# Side-chain changes in a minibinder against a CGNR zinc finger protein

The target was a zinc finger CGNR domain-containing protein from Actinomycetes, possibly one domain of a longer chain. Its binding site was a largely hydrophobic helical surface, bordered by short strands and loops.

Target sequence: MSAETVWTDDHFIAGDAALDFANTVYRRTPELGADLLNSAGSLTAWLHHAKLLPPPEAGRGSVDDSAAALAEARHLRQLFWVIFDAQIDGRDMPTDALAGLFDQACRGLVSDVAIGPDGAMTPFTVHGGLTVLALQGIRLVLSPPPQPVRACDRCGWFYLDTSRSRRRRWCSMKTCGNQAKAARYRSAHPTA

Starting binder, a 64-residue design with three helices: DWDEFPDRVRRHARRQGLDVTPEEARDGVREFRDQARRNGLIVRPNPEALVLALFFVLERRARR

Predicted structure:
Amino acid sequence: MSAETVWTDDHFIAGDAALDFANTVYRRTPELGADLLNSAGSLTAWLHHAKLLPPPEAGRGSVDDSAAALAEARHLRQLFWVIFDAQIDGRDMPTDALAGLFDQACRGLVSDVAIGPDGAMTPFTVHGGLTVLALQGIRLVLSPPPQPVRACDRCGWFYLDTSRSRRRRWCSMKTCGNQAKAARYRSAHPTA
Amino acid sequence: DWDEFPDRVRRHARRQGLDVTPEEARDGVREFRDQARRNGLIVRPNPEALVLALFFVLERRARR
């Protein structure tokens, strides 16, 4: 097993939690590593960082870090890829993928998410966190904000383009800088 | 039974401490159904749909 991913603010640059979750893998730049969502523990840590799961002290209930939870998360992420790619390309929304999002959003809302007086949804399990993520993805697609969703020209990460120029090409310089640093290191240290 | 569904959404919201008006519930349910239909999805007025309908109520409230 690879070392478990340590999340930092550099992994949360998209402007929306559903986009940040879709960005837990480098689809266009495999040289930067495999799937960042690489264990049930990394999933739980991601949800804590995204504020979609209470801190461990507050959430001392059962936290299931099983392979099933990780598989569920990866399936939701794949639905996001399909949907956000279609949205960016201006294609018709894939109905099977959207139905999958609705199904994910409906699971766990009775037992895994608290809704406060102001309408705020507070998940308290991993499954609840994925439920809230699915709702956020549905919002981006069916009630999109005025800022467009784009994909980074280099790594393919999704982001909301809040720039005044609307010409932002990359997810962030830190992310693209890390790619450039990794590529330069390999060029300087060839293995063949 | 879509005729009763806005009232079910209101009762669900009240159990969570939310005060949703009949007009808000009707409008949110209508938007949920319209968006599902536009995207080729058939939805039923089942208990799982209560959460999605309430989500649309809250999204409309935030936009006002």
């Amino acid at each position: 097993m690879s070392a478990e991913t340590v999340w930092t603010d550099d992994h949360f640059i998209a402007g929306d939690a559903a986009l940040d979750f879709a960005n837990t893998v480098y689809r266009r730049t495999p040289e930067l590593g495999a799937d960042l969502l690489n264990s049930a523990g990394s999933l739980t840590a991601w949800l804590h960082h995204a504020k979609l799961l209470p801190p461990p002290e507050a959430g001392r209930g059962s936290v299931d870090d099983s392979a099933a939870a990780l598989a569920e998360a990866r399936h939701l992420r794949q639905l996001f890829w399909v949907i956000f790619d279609a949205q960016i390309d201006g294609r018709d929304m894939p109905t099977d993928a959207l139905a999958g999002l609705f199904d994910q959003a409906c699971r766990g809302l009775v037992s895994d998410v608290a809704i406060g007086p102001d309408g705020a949804m507070t998940p308290f399990t991993v499954h609840g966190g994925l439920t809230v993520l699915a709702l956020q993805g549905i919002r981006l697609v069916l009630s999109p904000p005025p800022q467009p969703v784009r994909a980074c020209d280099r790594c393919g990460w999704f982001y909301l383009d809040t720039s005044r120029s609307r010409r932002r090409r990359w997810c962030s310089m830190k992310t693209c800088g890390n790619q450039a640093k990794a590529a330069r290191y390999r060029s300087a240290h060839p293995t063949a | 039974d879509w005729d009763e569904f806005p009232d079910r959404v209101r009762r669900h919201a009240r159990r969570q401490g939310l005060d949703v008006t009949p007009e808000e519930a009707r409008d949110g349910v209508r938007e949920f159904r319209d968006q599902a239909r536009r995207n080729g999805l058939i939805v039923r007025p089942n208990p799982e749909a209560l959460v999605l309908a309430l989500f649309f109520v809250l999204e409309r409230r935030a936009r006002r």

All structures and binding effects described here were computational predictions, with no experimental measurement behind them. Each step altered the baseline, meaning the best design up to that point.

## The third helix and the loop before it

The first step put asparagine in place of the binder's Ala49, a third-helix residue with no persistent target contact. Predicted binding went up. Asn49 only grazed the target's Cys106, too little contact to explain the gain. This variant became the baseline.

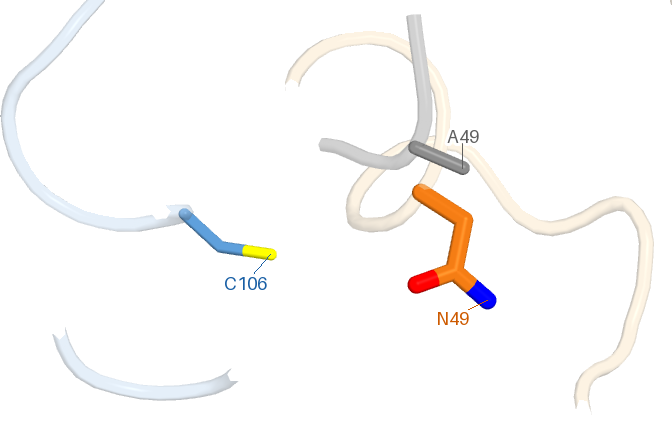
Asparagine in place of Ala49 near the target's Cys106, with the old side chain gray, the new one orange and target residues blue. Here and below, any dashes link polar atoms that lie close in one sampled model; the description keeps to bonds found in a majority of the models.

The next change was phenylalanine in place of Leu54, which lay in the same helix and brushed the target's Ile115. Against the baseline, it was predicted to make a far poorer binder. No reliable bound arrangement emerged, and Leu54 was retained. With so little target contact, the leucine may have served mainly the binder's own packing, where a rigid ring could have been hard to fit.

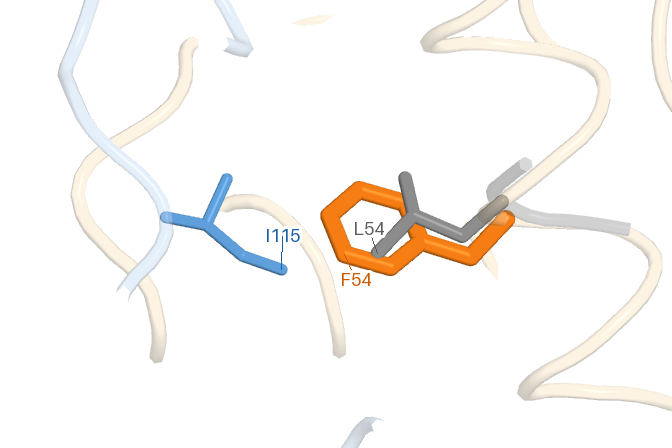
Phenylalanine in place of Leu54, beside the target's Ile115.

Methionine was then tried in place of Leu52, a third-helix residue resting on the target's Phe102 and Cys106. The change seemed to diminish predicted affinity and was dropped. Met52 kept both contacts and also reached the target's Leu135, so a wider reach was not enough. Its flexibility may have been a cost in this sequence context.

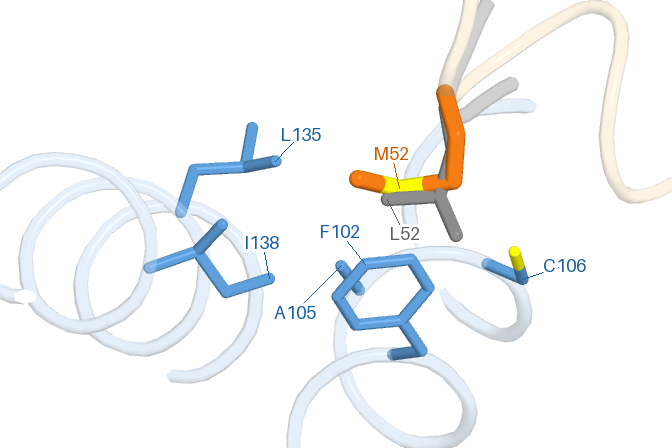
Methionine in place of Leu52, with the target's Phe102, Ala105, Cys106, Leu135 and Ile138.

Lysine was introduced in place of Ile42, which sat in the loop before the third helix without regularly touching the target. This variant was predicted to bind less tightly than the baseline. Lys42 made no lasting contact either, leaving the loss unexplained at the interface. Isoleucine stayed.

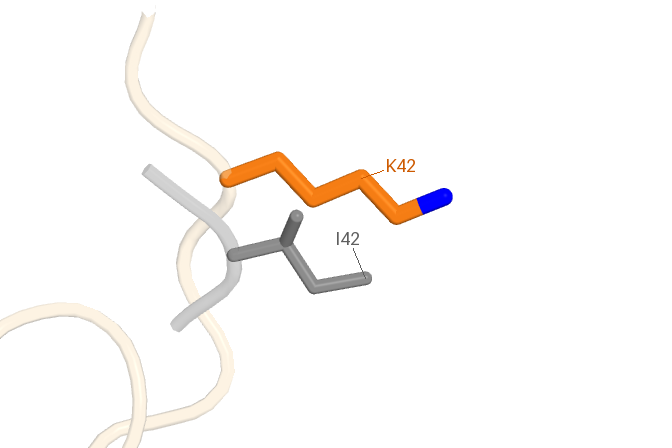
Lysine in place of Ile42, with no target residue close enough to be drawn.

In the same loop, tyrosine was put in place of Leu41, which nestled against the target's Thr95, Leu98 and Phe102. Predicted binding fell sharply. The complex could no longer be modelled with confidence, and the change was discarded. The patch probably suited a compact aliphatic group better than a long ring with a polar hydroxyl.

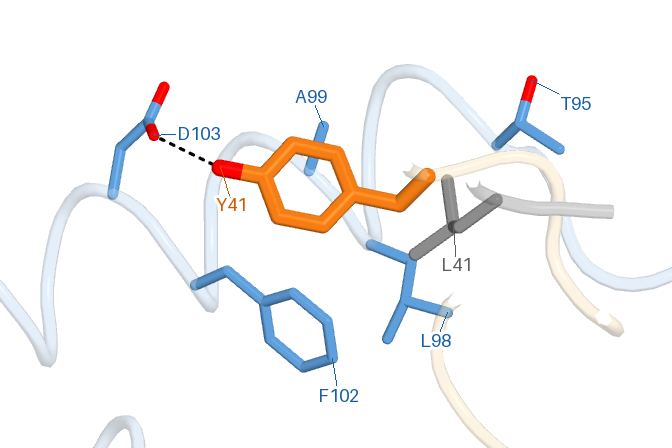
Tyrosine in place of Leu41, with the target's Thr95, Leu98, Ala99, Phe102 and Asp103.

Back in the third helix, leucine was tested in place of Phe55, whose ring lay against the target's Leu135. The result was predicted to be a much weaker binder than the baseline. Its position on the target was uncertain, so phenylalanine was kept. Leucine, although hydrophobic, may have been unable to fill the space occupied by the broad, flat ring.

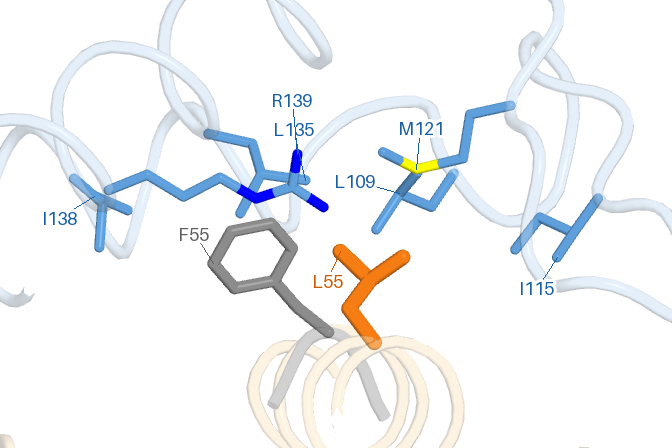
Leucine in place of Phe55, with the target's Leu109, Ile115, Met121, Leu135, Ile138 and Arg139.

## The second and third helices

The following step placed proline in place of Glu31, a second-helix residue that then had no stable target contact. This appeared to reduce predicted affinity severely. No dependable binding geometry was found, and the baseline stood. Proline lacks a backbone amide hydrogen and restricts the chain, so it probably distorted the helix.

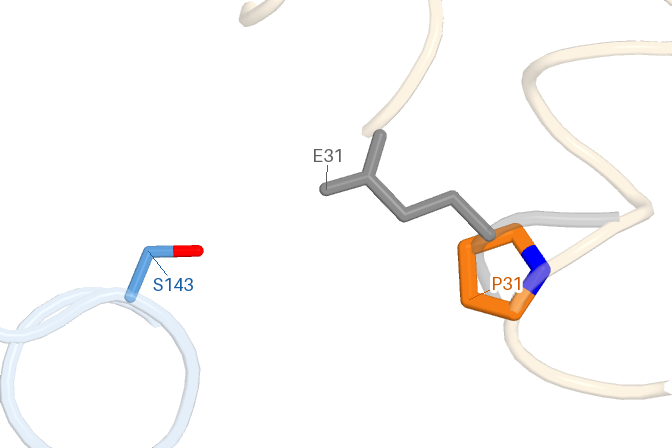
Proline in place of Glu31, overlaid on the baseline's pose near the target's Ser143.

Three changes were then made together: glycine in place of Gln35 in the second helix, and lysine in place of Glu48 and methionine in place of Leu52 in the third. On the target, Gln35 had leaned on Leu142, Glu48 had skimmed Cys106, and Leu52 had covered Phe102 and Cys106. The combination was predicted to bind more tightly and became the baseline.

Gly35 only just reached Leu142, Lys48 settled against Cys106, and Met52 contacted Phe102 and Leu135. Elsewhere, the binder's Phe32 met Leu142 and its Glu31 touched and hydrogen-bonded to the target's Ser143, while its Gln16 lost the target's Ile115. Removing the glutamine side chain may have let the second helix approach differently, and lysine may have suited the region near the target's acidic Asp103. No single change could be credited, and Met52 alone had been unfavorable.

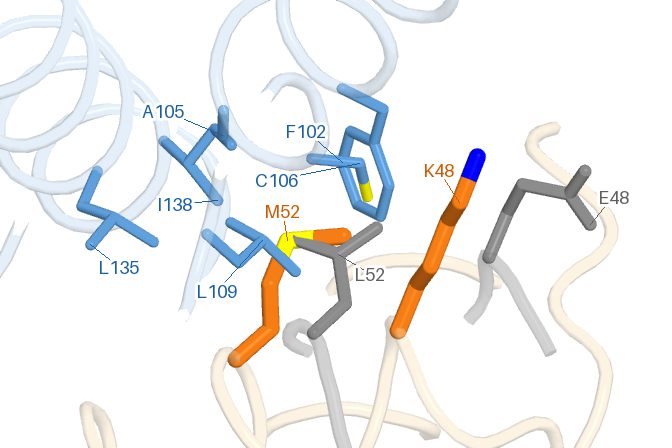
Methionine in place of Leu52 and lysine in place of Glu48, with the target's Phe102, Ala105, Cys106, Leu109, Leu135 and Ile138.

Near the end of the third helix, lysine was put in place of Arg63, which lightly touched the target's Ser143. Predicted binding stayed about the same. Lys63 had no consistent target contact, suggesting that the original touch mattered little. The baseline kept its arginine.

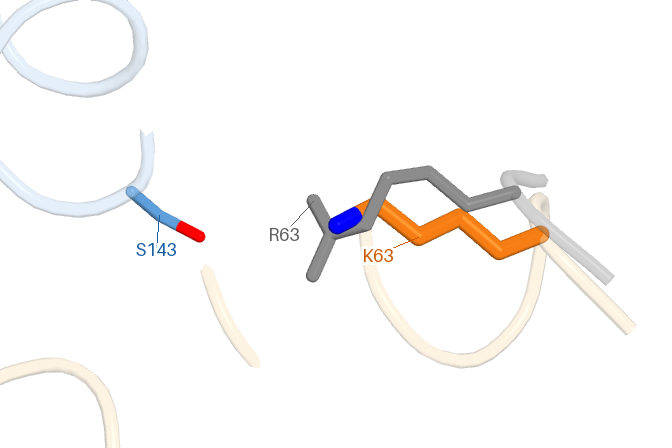
Lysine in place of Arg63, near the target's Ser143.

Methionine was next tried in place of Glu59, a third-helix residue that formed a salt bridge with the target's Arg139. Against the baseline, this was predicted to give a better binder, and it was carried forward. Met59 lay along Arg139, and the binder's Met52 gained contact with the target's Ile138. Arginine offers a nonpolar stem as well as a charge, and covering it may have been worth more than an ion pair that had to compete with water.

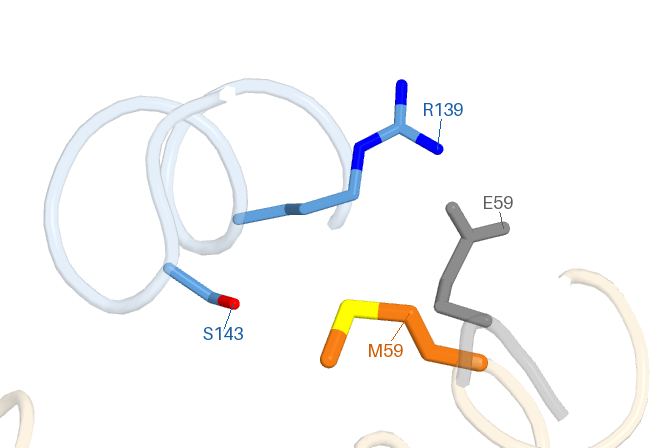
Methionine in place of Glu59, with the target's Arg139 and Ser143.

One position along, alanine was introduced in place of Arg60, which had no sustained target contact. This seemed to lower predicted affinity and was not adopted. Ala60 also stayed clear of the target, but Met52 lost its contact with Ile138. The effect was presumably indirect, perhaps through the positioning of the third helix.

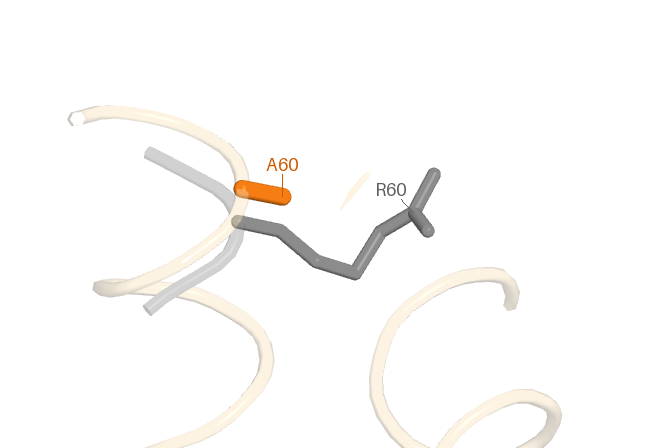
Alanine in place of Arg60, with no target residue close enough to be drawn.

The second helix then received arginine in place of Glu31, which by now rested on the target's Ser143 and hydrogen-bonded to it. The variant was expected to bind about as tightly as the baseline. Arg31 held no steady contact. The binder's Arg61 gained a hydrogen bond to the backbone of the target's Pro117, while its Leu18 and Phe56 lost the target's Pro117 and Ile138, respectively. These shifts may have balanced out, and the Ser143 bond appeared dispensable. Glu31 remained.

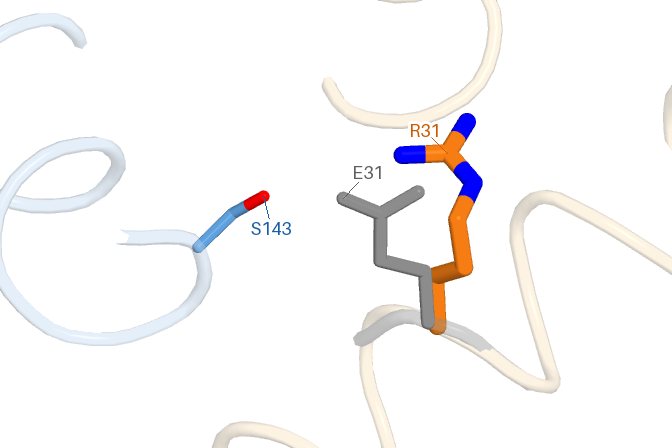
Arginine in place of Glu31, near the target's Ser143.

## The aromatic pair of the third helix

Tryptophan was tested in place of Phe55, which at this stage contacted the target's Met121, Leu135 and Arg139. Predicted binding went down, and the baseline was unchanged. Trp55 touched the same three residues, so its extra bulk found no new partner. Together with the larger loss for leucine, this suggested a site that preferred an aromatic ring of phenylalanine's size.

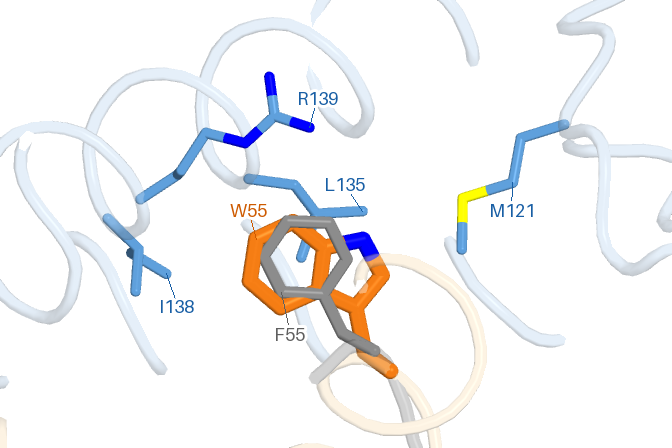
Tryptophan in place of Phe55, with the target's Met121, Leu135, Ile138 and Arg139.

The adjacent change was methionine in place of Phe56, which spanned the target's Ile138 and Leu142. It was predicted to leave a poorer binder than the baseline and was set aside. Met56 retained only Leu142, and Met52 also lost Ile138. The rigid ring probably covered this hydrophobic surface more fully and may have helped position Met52.

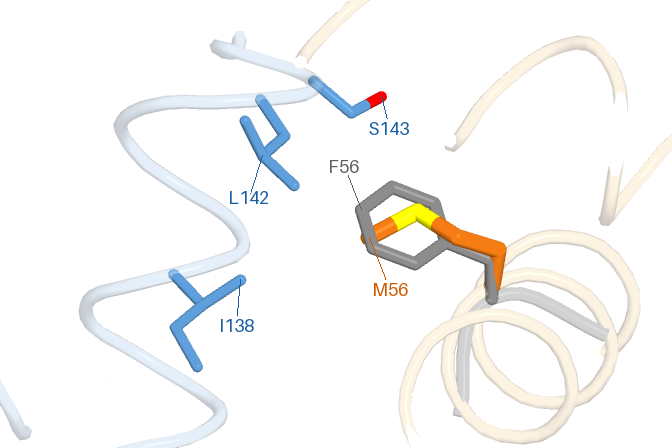
Methionine in place of Phe56, with the target's Ile138, Leu142 and Ser143.

## The first helix and the interface rim

In the first helix, leucine was put in place of His12, which had no regular target contact. The change seemed to enhance predicted affinity and entered the baseline. Leu12 grazed the target's Val110, and the binder's Gln16 came to rest on that valine. Arg61 hydrogen-bonded to the backbone of the target's Pro117 and lay against Asp118, while Met52 and Phe56 both lost Ile138. A nonpolar, helix-favoring residue may have seated this edge better. The gain also indicated that Ile138 contact was not essential.

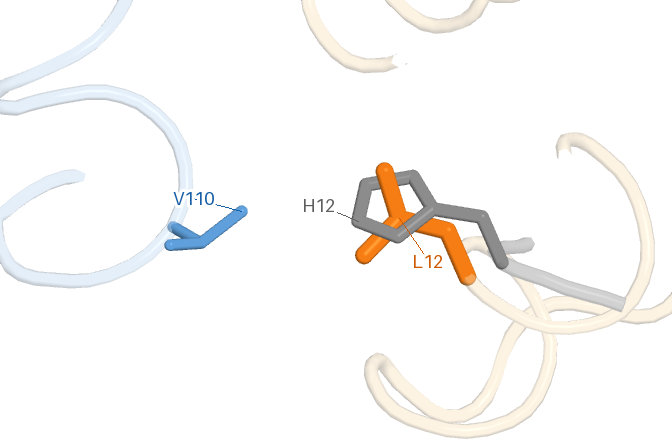
Leucine in place of His12, beside the target's Val110.

Another step combined tyrosine in place of Leu18, in the loop after the first helix, with tryptophan in place of Gly35 and leucine in place of Arg61. On the target, Leu18 had rested on Pro117, Gly35 had just touched Leu142, and Arg61 had engaged the Pro117 backbone and Asp118. The variant was predicted to bind far less tightly than the baseline. It yielded no trustworthy complex, and all three changes were discarded. Crowding by either new ring or loss of the arginine's hydrogen bond could have contributed, but the effects could not be separated.

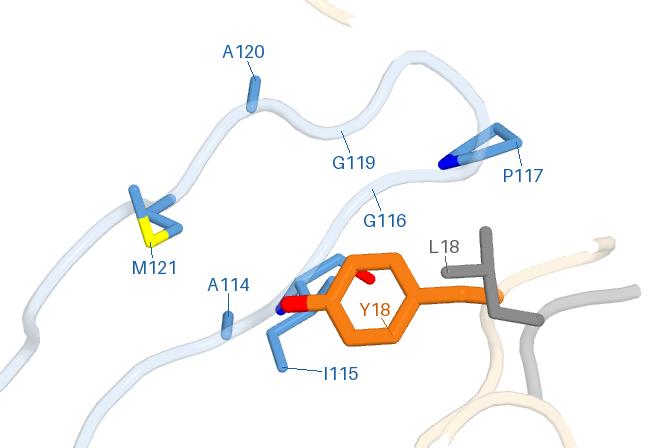
Tyrosine in place of Leu18, overlaid on the baseline's pose beside target residues Ala114 to Pro117 and Gly119 to Met121.

## The resulting interface

The best design carried Leu12, Gly35, Lys48, Asn49, Met52 and Met59. It was predicted to bind far better than the starting design, and its interface was modelled with confidence.

Final sequence: DWDEFPDRVRRLARRQGLDVTPEEARDGVREFRDGARRNGLIVRPNPKNLVMALFFVLMRRARR

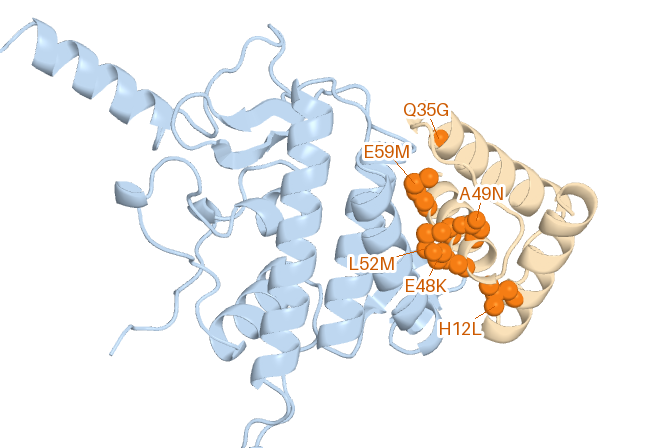
The final complex, with the target pale blue, the binder pale orange and side chains that differ from the start as orange spheres.

The predictions favored closely fitted hydrophobic side chains over the target's helices. Leucine suited binder position 41, against Thr95, Leu98 and Phe102. Phenylalanine suited position 55, against Met121, Leu135 and Arg139, and position 56, against Leu142. Methionine was preferred to glutamate at 59, along Arg139. Met52, which ended on Phe102 and Ala105, was favored only in company with Gly35 and Lys48, the latter finally forming a salt bridge with the target's Asp103. The binder's Phe32, Val51 and Leu58 added nonpolar contacts but were never varied.

At the rim, the predictions favored leucine at binder position 12, near the target's Val110, and asparagine at 49. The binder's Arg38, Asn39 and Arg61 hydrogen-bonded to the target backbone at Leu142, Val141 and Pro117, respectively, though none was tested alone. Arginine was tolerated at 31 and lysine at 63.

The predictions argued against tyrosine at 41, phenylalanine at 54, a smaller or larger side chain at 55, methionine at 56 and proline within the second helix, as well as the combination of Tyr18, Trp35 and Leu61. They also favored keeping Ile42 and Arg60, even though neither made steady contact with the target.